Side-chain substitutions in a minibinder against a Trichoderma ABM domain-containing protein

The starting design was a 65-residue minibinder that laid two helices against an ABM domain-containing protein from Trichoderma.

Target sequence: MSTSEAIHQCVFIYPKPDKLDQVRQIFKQLADAAQADEPGSLVWAVHERDISAGEPMIVVWEIYENAAARLAHRQNPVHVKLVRVLTEDGLFARPVEIMPLNHLAGSLGPGLKKV

Starting binder sequence: MLTLKELLSKALDKTDEKSRENPEKSNYYYSLYYRMANRAIREKEKDPSSKGAKAIARAFLKSLQ

Predicted structure:
């Protein structure tokens, strides 16, 4: 089975407004774990919607080296623990949306760190 | 007798298992989980007995057996 192609996706998170700070802290922890433990998570960058633009929303831009790297991210004990908290404690206003992407064009600029 | 949290935890474990078995469909399995969990939590918020919420989680587990 060939799993060698990089995986590009964006994940959209819709925190309940009164839970926004808790969700922010959780996603910071997820980003730290990806950076520390997941060499195949090539990009795992957390962004949040400008507060003036509407309902709270967090977007994670994710690039995995391959399907095995995405699996390793999802099996990271930190990821498992924190996803359990996010869902069981009802922190989302809407379900998480996972948007798979195909790379069309462009590259990382010289000011971004690369693995 | 399982609580809603225990049922959701089992649902996540099963989602992880399905994702390990078929990594190319991992996004599909996690998307199903997130939609189910949100529906179950909303149902619990409407009905504190959690009866409907638990039924949602149990149906999800059955669908993945």
């Amino acid at each position: 089975m060939s799993t060698s192609e990089a995986i590009h996706q964006c994940v959209f998170i819709y925190p309940k407004p009164d839970k926004l700070d808790q969700v922010r802290q959780i996603f910071k922890q997820l980003a730290d774990a990806a950076q520390a433990d997941e060499p195949g998570s090539l990009v795992w960058a957390v962004h949040e919607r400008d507060i003036s633009a509407g309902e709270p929303m967090i977007v994670v831009w994710e690039i995995y080296e391959n399907a095995a790297a995405r699996l390793a991210h999802r099996q990271n004990p930190v990821h498992v623990k924190l996803v359990r908290v996010l869902t069981e404690d009802g922190l989302f206003a809407r379900p998480v949306e996972i948007m798979p992407l195909n790379h069309l064009a462009g590259s990382l600029g010289p000011g971004l760190k690369k693995v | 007798m399982l609580t809603l949290k225990e049922l959701l935890s089992k649902a996540l474990d099963k989602t992880d298992e399905k994702s390990r078995e078929n990594p190319e469909k991992s996004n599909y399995y996690y998307s199903l989980y997130y939609r189910m969990a949100n529906r179950a939590i909303r149902e619990k918020e409407k009905d504190p007995s959690s009866k409907g919420a638990k039924a949602i989680a149990r149906a999800f587990l059955k669908s993945l057996q």

The binder's first helix ran along the target helix bearing Val83, Arg84 and Glu88. Its second stretched from target Arg70 and Arg74, past Thr87, to the target loop spanning Gly90 to Val96. All structures and effects on binding described here were computed, and none was measured in a laboratory. Each round made two substitutions in the incumbent, the best design up to that point.

The first round combined N27D/R35Q in the second helix. Binder Asn27 had hydrogen-bonded to target Gln9, Arg70 and Arg74, and binder Arg35 had rested on target Pro95. The result was a large predicted loss. Asp27 formed salt bridges with both arginines but gave up the glutamine, while Gln35 only grazed the proline. These modest changes did not readily explain so large a loss.

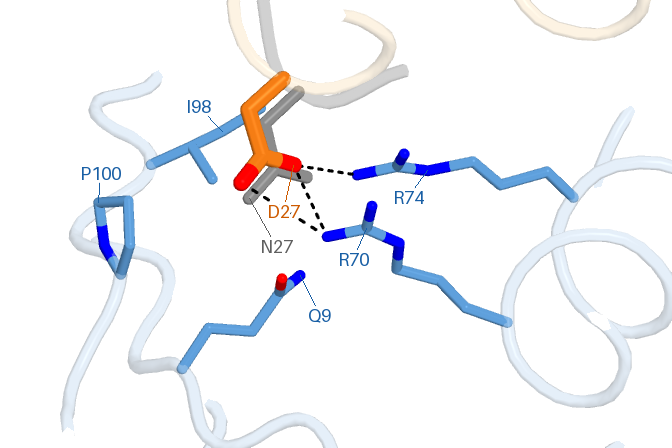
N27D beside target Gln9, Arg70 and Arg74, with the old side chain gray, the new one orange and target residues blue. These views use one predicted model apiece and draw its polar contacts as dashes; some don't hold up in repeat predictions, and the text doesn't count them.

L8I/N38V altered a leucine lying against target Glu88 and an asparagine against target Arg94 and Pro95. The calculation strongly disfavored the pair. The binder could not be placed reliably, so no contacts were available to implicate either substitution.

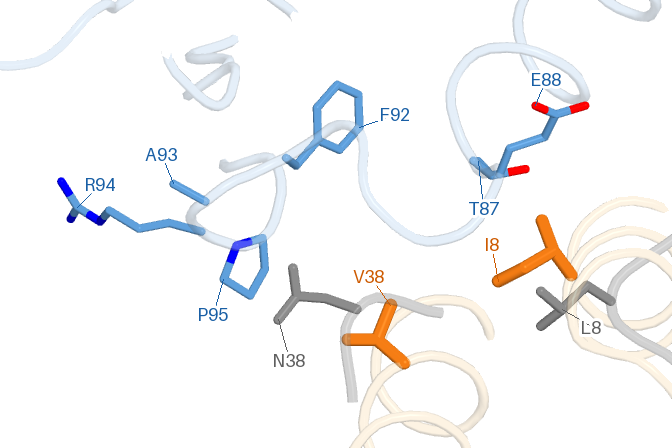
L8I and N38V with target Glu88, Arg94 and Pro95.

In Y30W/I41N, the original side chains had touched target Arg74 and Gly90, respectively. This variant gave a predicted gain and became the incumbent. Both contacts persisted, and binder Asn41 added a hydrogen bond to the backbone of target Thr87. An amide may suit the exposed backbone near the end of that target helix, although the larger ring of binder Trp30 could also have contributed.

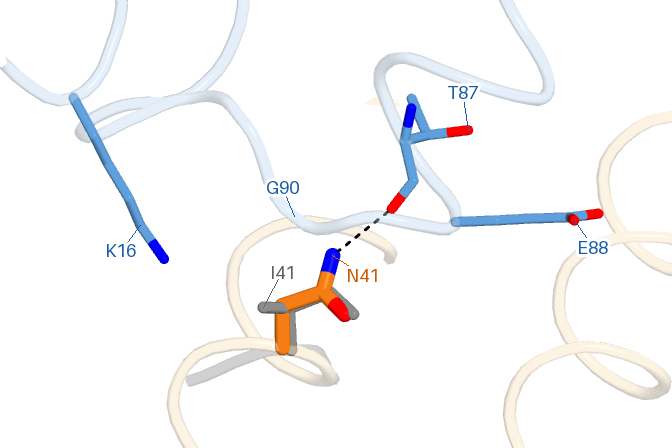
I41N near target Thr87 and Gly90.

D16A/E45R removed two acids, one brushing target Arg74 and the other paired with target Lys16. It was predicted to be neutral and was not retained. Binder Ala16 made no lasting contact, and Arg45 put a positive charge near the target lysine. The salt bridge was perhaps dispensable, or its loss was offset by contacts gained elsewhere.

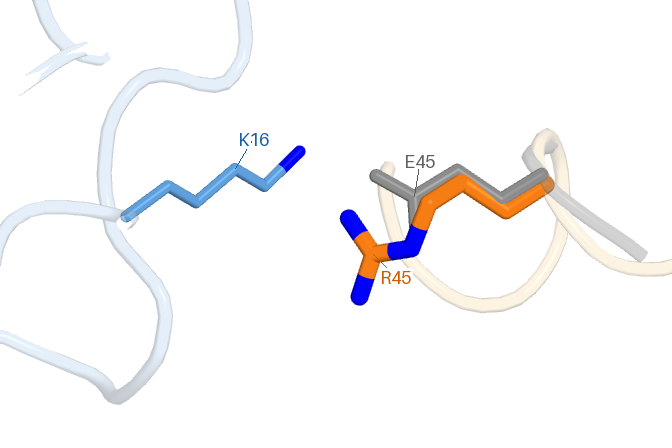
E45R next to target Lys16.

Next came A37S/N38V, where the alanine had lain against target Thr87 and the asparagine against target Arg94 and Pro95. The calculation favored the pair, and both were carried forward. The new residues kept the same partners, while binder Tyr34 regained a contact with target Phe92 lost in the third round. Valine plausibly suited the nonpolar proline ring, but its effect was not separated from the serine's. Its acceptance here cast suspicion on L8I in the second round.

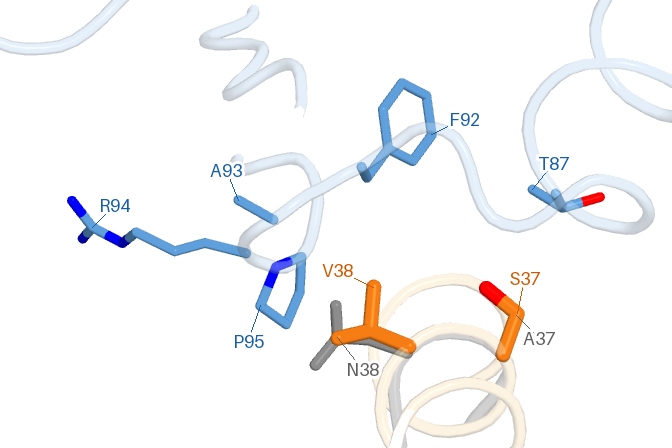
A37S and N38V with target Thr87, Arg94 and Pro95.

N41L/R42K replaced two residues that hydrogen-bonded to the target backbone, at Thr87 and Ala93. A large predicted loss followed. Binder Lys42 preserved its bond, whereas Leu41, whose side chain cannot form one, scarcely reached the target. Removal of the asparagine was therefore the likelier cause.

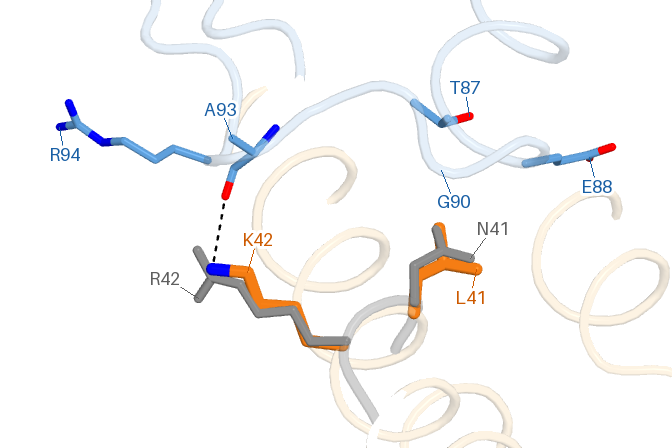
N41L and R42K with target Thr87, Gly90 and Ala93.

The seventh round introduced K5N/R35W. The lysine had touched target Glu88 and formed a salt bridge with target Asp89, and the arginine had covered target Pro95. The combination was predicted to be strongly deleterious, and it yielded no dependable binding orientation. Either the missing charge or the bulky indole might have been responsible.

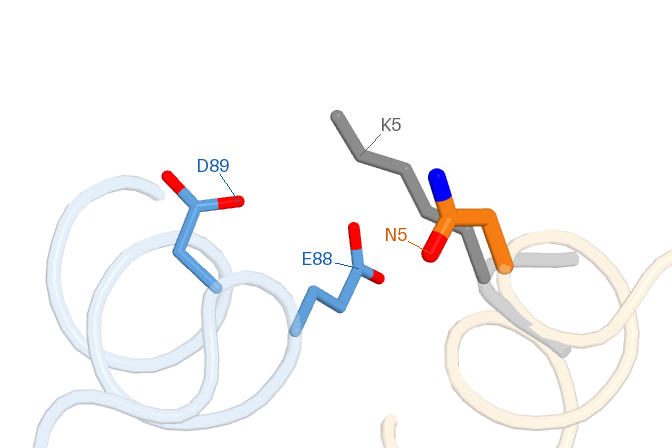
K5N, superimposed on the earlier design's pose, near target Glu88 and Asp89.

Y33H/V38T changed a tyrosine hydrogen-bonded to target Thr87 and the valine on target Arg94 and Pro95. The calculation disfavored it. Binder His33 and Thr38 retained those interactions, so the contacts offered little explanation, although both substitutions reduced the nonpolar surface available for packing.

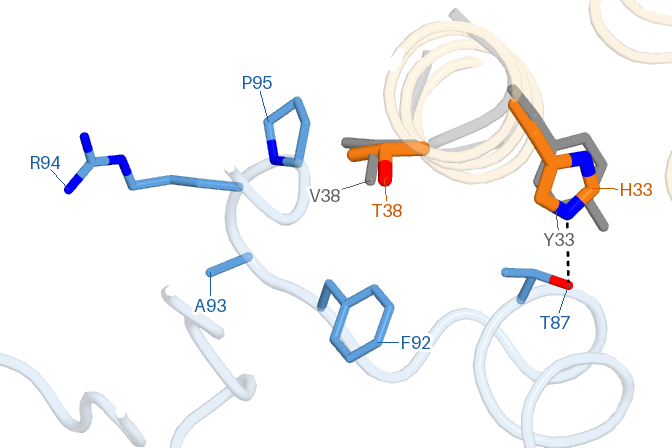
Y33H and V38T with target Thr87, Arg94 and Pro95.

In S26E/Y34Q, the serine had hydrogen-bonded to target Arg74, and the tyrosine had nestled among target Val83, Thr87, Phe92 and Val96. The predicted loss was large. Binder Glu26 gained salt bridges to target Arg70 and Arg74, but binder Gln34 kept only target Val96. Withdrawing a ring from this largely hydrophobic patch was probably costly, though binder Asn27 also lost its bond to target Arg74.

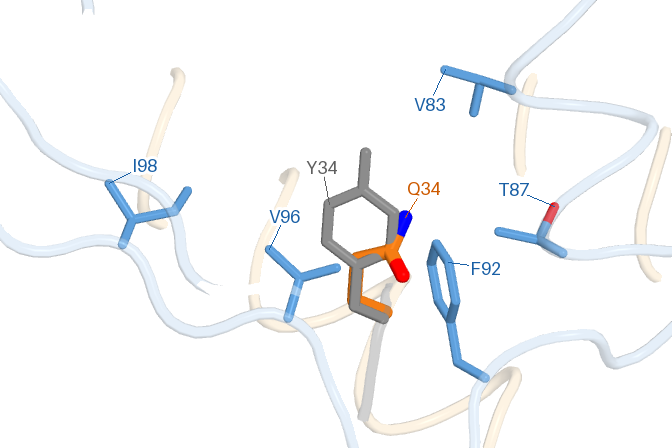
Y34Q among target Val83, Thr87, Phe92 and Val96.

D16L/K46R involved two residues with no persistent target contact in the incumbent. Predicted to be beneficial, the variant became the new incumbent. Binder Leu16 settled against target Val80, and binder Trp30 now reached target His79, while Arg46 stayed out of the interface. The gain most likely came from extending the first helix's hydrophobic face, although the leucine was not tested alone.

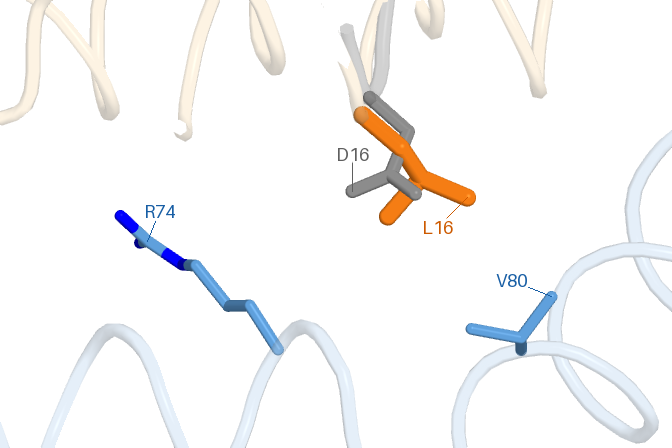
D16L near target Arg74 and Val80.

L16E/V38Y exchanged that leucine on target Val80 and the valine on target Arg94 and Pro95. This produced a predicted loss. Binder Glu16 made only glancing contacts. Binder Tyr38 added a hydrogen bond to the backbone of target Ala93, but its neighbors Tyr34 and Arg35 lost target Phe92 and Pro95. Poorer hydrophobic packing and crowding at the loop were both plausible causes.

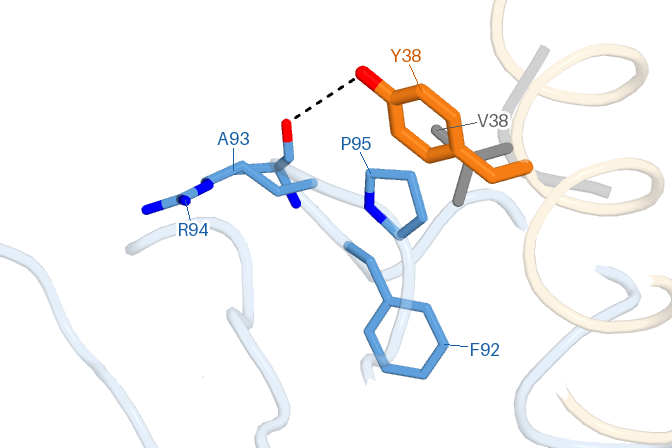
V38Y beside target Ala93, Arg94 and Pro95.

Before D13V/R42K, the aspartate had paired with target Arg84 and the arginine had bonded to the backbone of target Ala93. The prediction was essentially unchanged, and the incumbent stood. Binder Lys42 kept the backbone bond, while Val13 hardly met the target arginine, suggesting that this salt bridge was not essential.

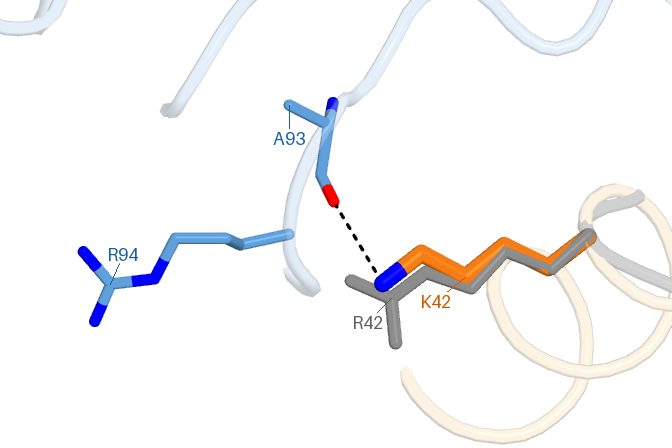
R42K with target Ala93 and Arg94.

L12E/R20S replaced a leucine seated on target Val83 and Arg84 and an arginine skimming target Leu71 and Gln75. It was predicted to be deleterious. Binder Glu12 gained a salt bridge to target Arg84 and binder Ser20 a hydrogen bond to target Gln75, yet binder Leu16 and Trp30 left target Val80 and His79. The new polar bonds apparently did not repay the disturbed hydrophobic packing.

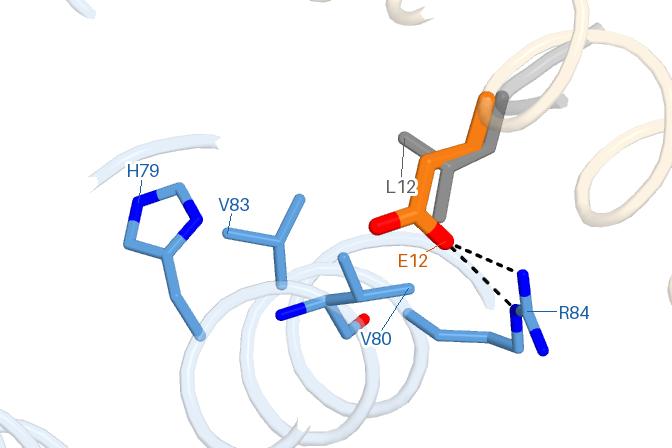
L12E among target Val80, Val83 and Arg84.

L8F/L12R changed the first-helix leucines that lay on target Glu88 and on target Val83 and Arg84. The calculation heavily disfavored this variant. Binder Phe8 found no stable partner, Arg12 approached the like charge of target Arg84, and the salt bridges of binder Lys5 and Asp13 disappeared. Repulsion and added bulk may together have dislodged the helix.

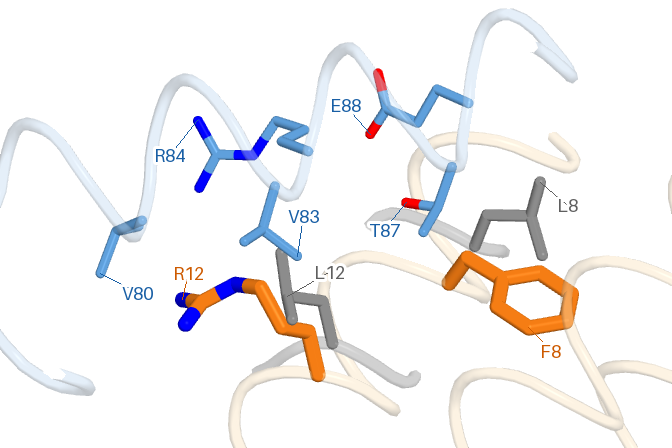
L8F and L12R with target Val80, Arg84 and Glu88.

N27K/N41R replaced two asparagines, one bonded to target Gln9, Arg70 and Arg74, the other to the backbone of target Thr87. The outcome was a large predicted loss. Binder Lys27 lay against target Ile98 and Pro100 without those hydrogen bonds, while binder Arg41 bonded to the backbone of target Glu88 instead. Lysine, being positively charged and unable to accept hydrogen bonds, was probably a poor partner for the arginines.

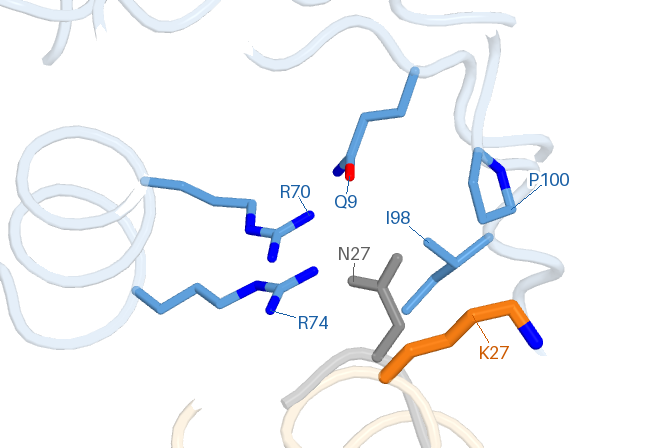
N27K with target Gln9, Arg70, Arg74, Ile98 and Pro100.

R35Q/R42K revisited the arginines facing target Pro95 and Ala93. The calculation showed no real preference, so the incumbent remained. Binder Gln35 still lay on the proline, and Lys42 only brushed the alanine. Neither position seemed to require arginine.

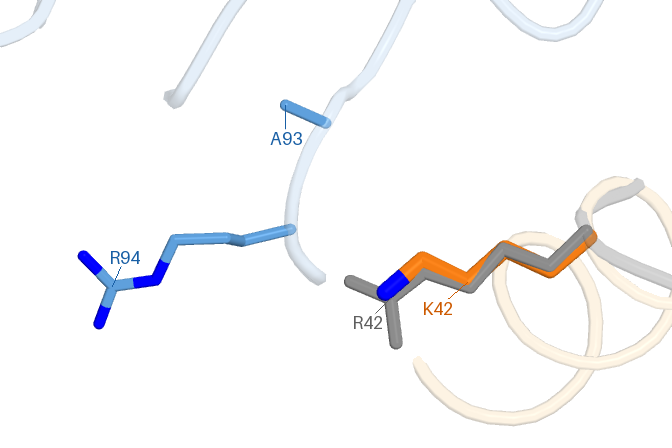
R42K alongside target Ala93 and Arg94.

K25L/N27D altered a loop lysine with no regular target partner and the asparagine bonded to target Gln9, Arg70 and Arg74. The pair was predicted to be neutral and was set aside. Binder Leu25 remained unengaged, and Asp27 again formed salt bridges to both arginines. Each first-round substitution had now been tolerated separately, so their earlier cost may have depended on their combination or on the surrounding sequence.

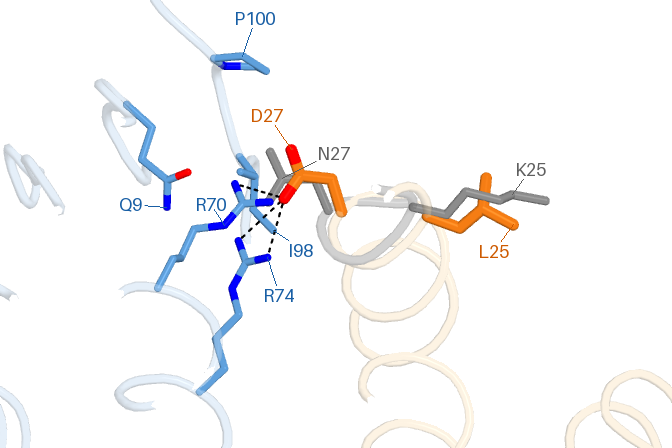
K25L and N27D with target Gln9, Arg70 and Arg74.

S9R/N41L removed side chains that hydrogen-bonded to target Arg84 and to the backbone of target Thr87. A predicted loss resulted. Binder Arg9 paired with target Glu88 but sat close to target Arg84, which lost its salt bridge to binder Asp13. Binder Leu41 again made little contact. Both charge repulsion and the missing backbone bond could have contributed.

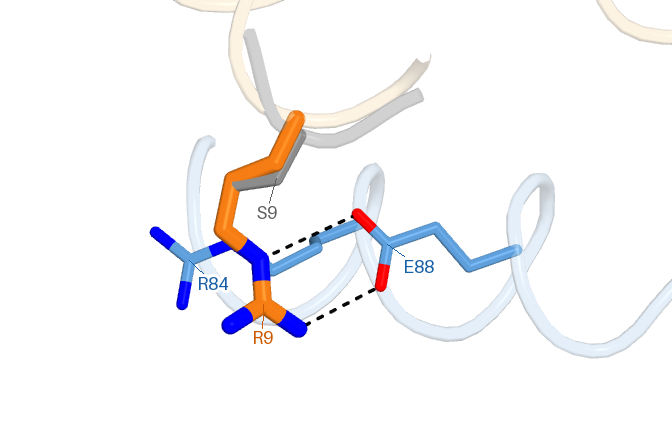
S9R near target Arg84 and Glu88.

The best design overall emerged from the tenth round and carried D16L/Y30W/A37S/N38V/I41N/K46R. It showed a large predicted gain over the start, with a confidently modelled interface.

Final binder sequence: MLTLKELLSKALDKTLEKSRENPEKSNYYWSLYYRMSVRANREKERDPSSKGAKAIARAFLKSLQ

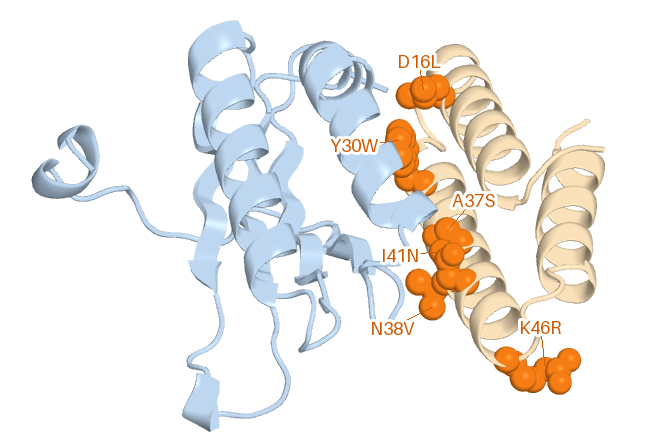
The final complex, with the target pale blue, the binder pale orange and side chains that differ from the start as orange spheres.

Taken together, the predictions favored a hydrophobic center: binder Leu12 and Leu16 over target Val83 and Val80, binder Trp30 against target Arg74 and His79, and binder Tyr34 in the patch around target Phe92. They also preferred leucine at binder position 8 and a compact nonpolar residue at 38, against target Pro95. Around this center they favored asparagine at binder position 27, facing target Gln9, Arg70 and Arg74, and at 41, bonding to the backbone of target Thr87. Binder Lys5, Ser9 and Tyr33 also appeared worth keeping, although paired substitutions left every such assignment an inference.

The calculations tolerated changes at binder positions 13, 35, 42 and 45, provided position 35 received glutamine; the variant with tryptophan there fared poorly. They disfavored variants that put positive charge beside the target's arginines through positions 9, 12 or 27, leucine at 41, or polar side chains in place of the central hydrophobic ones. No variant in which a substituted residue formed a new salt bridge improved predicted binding.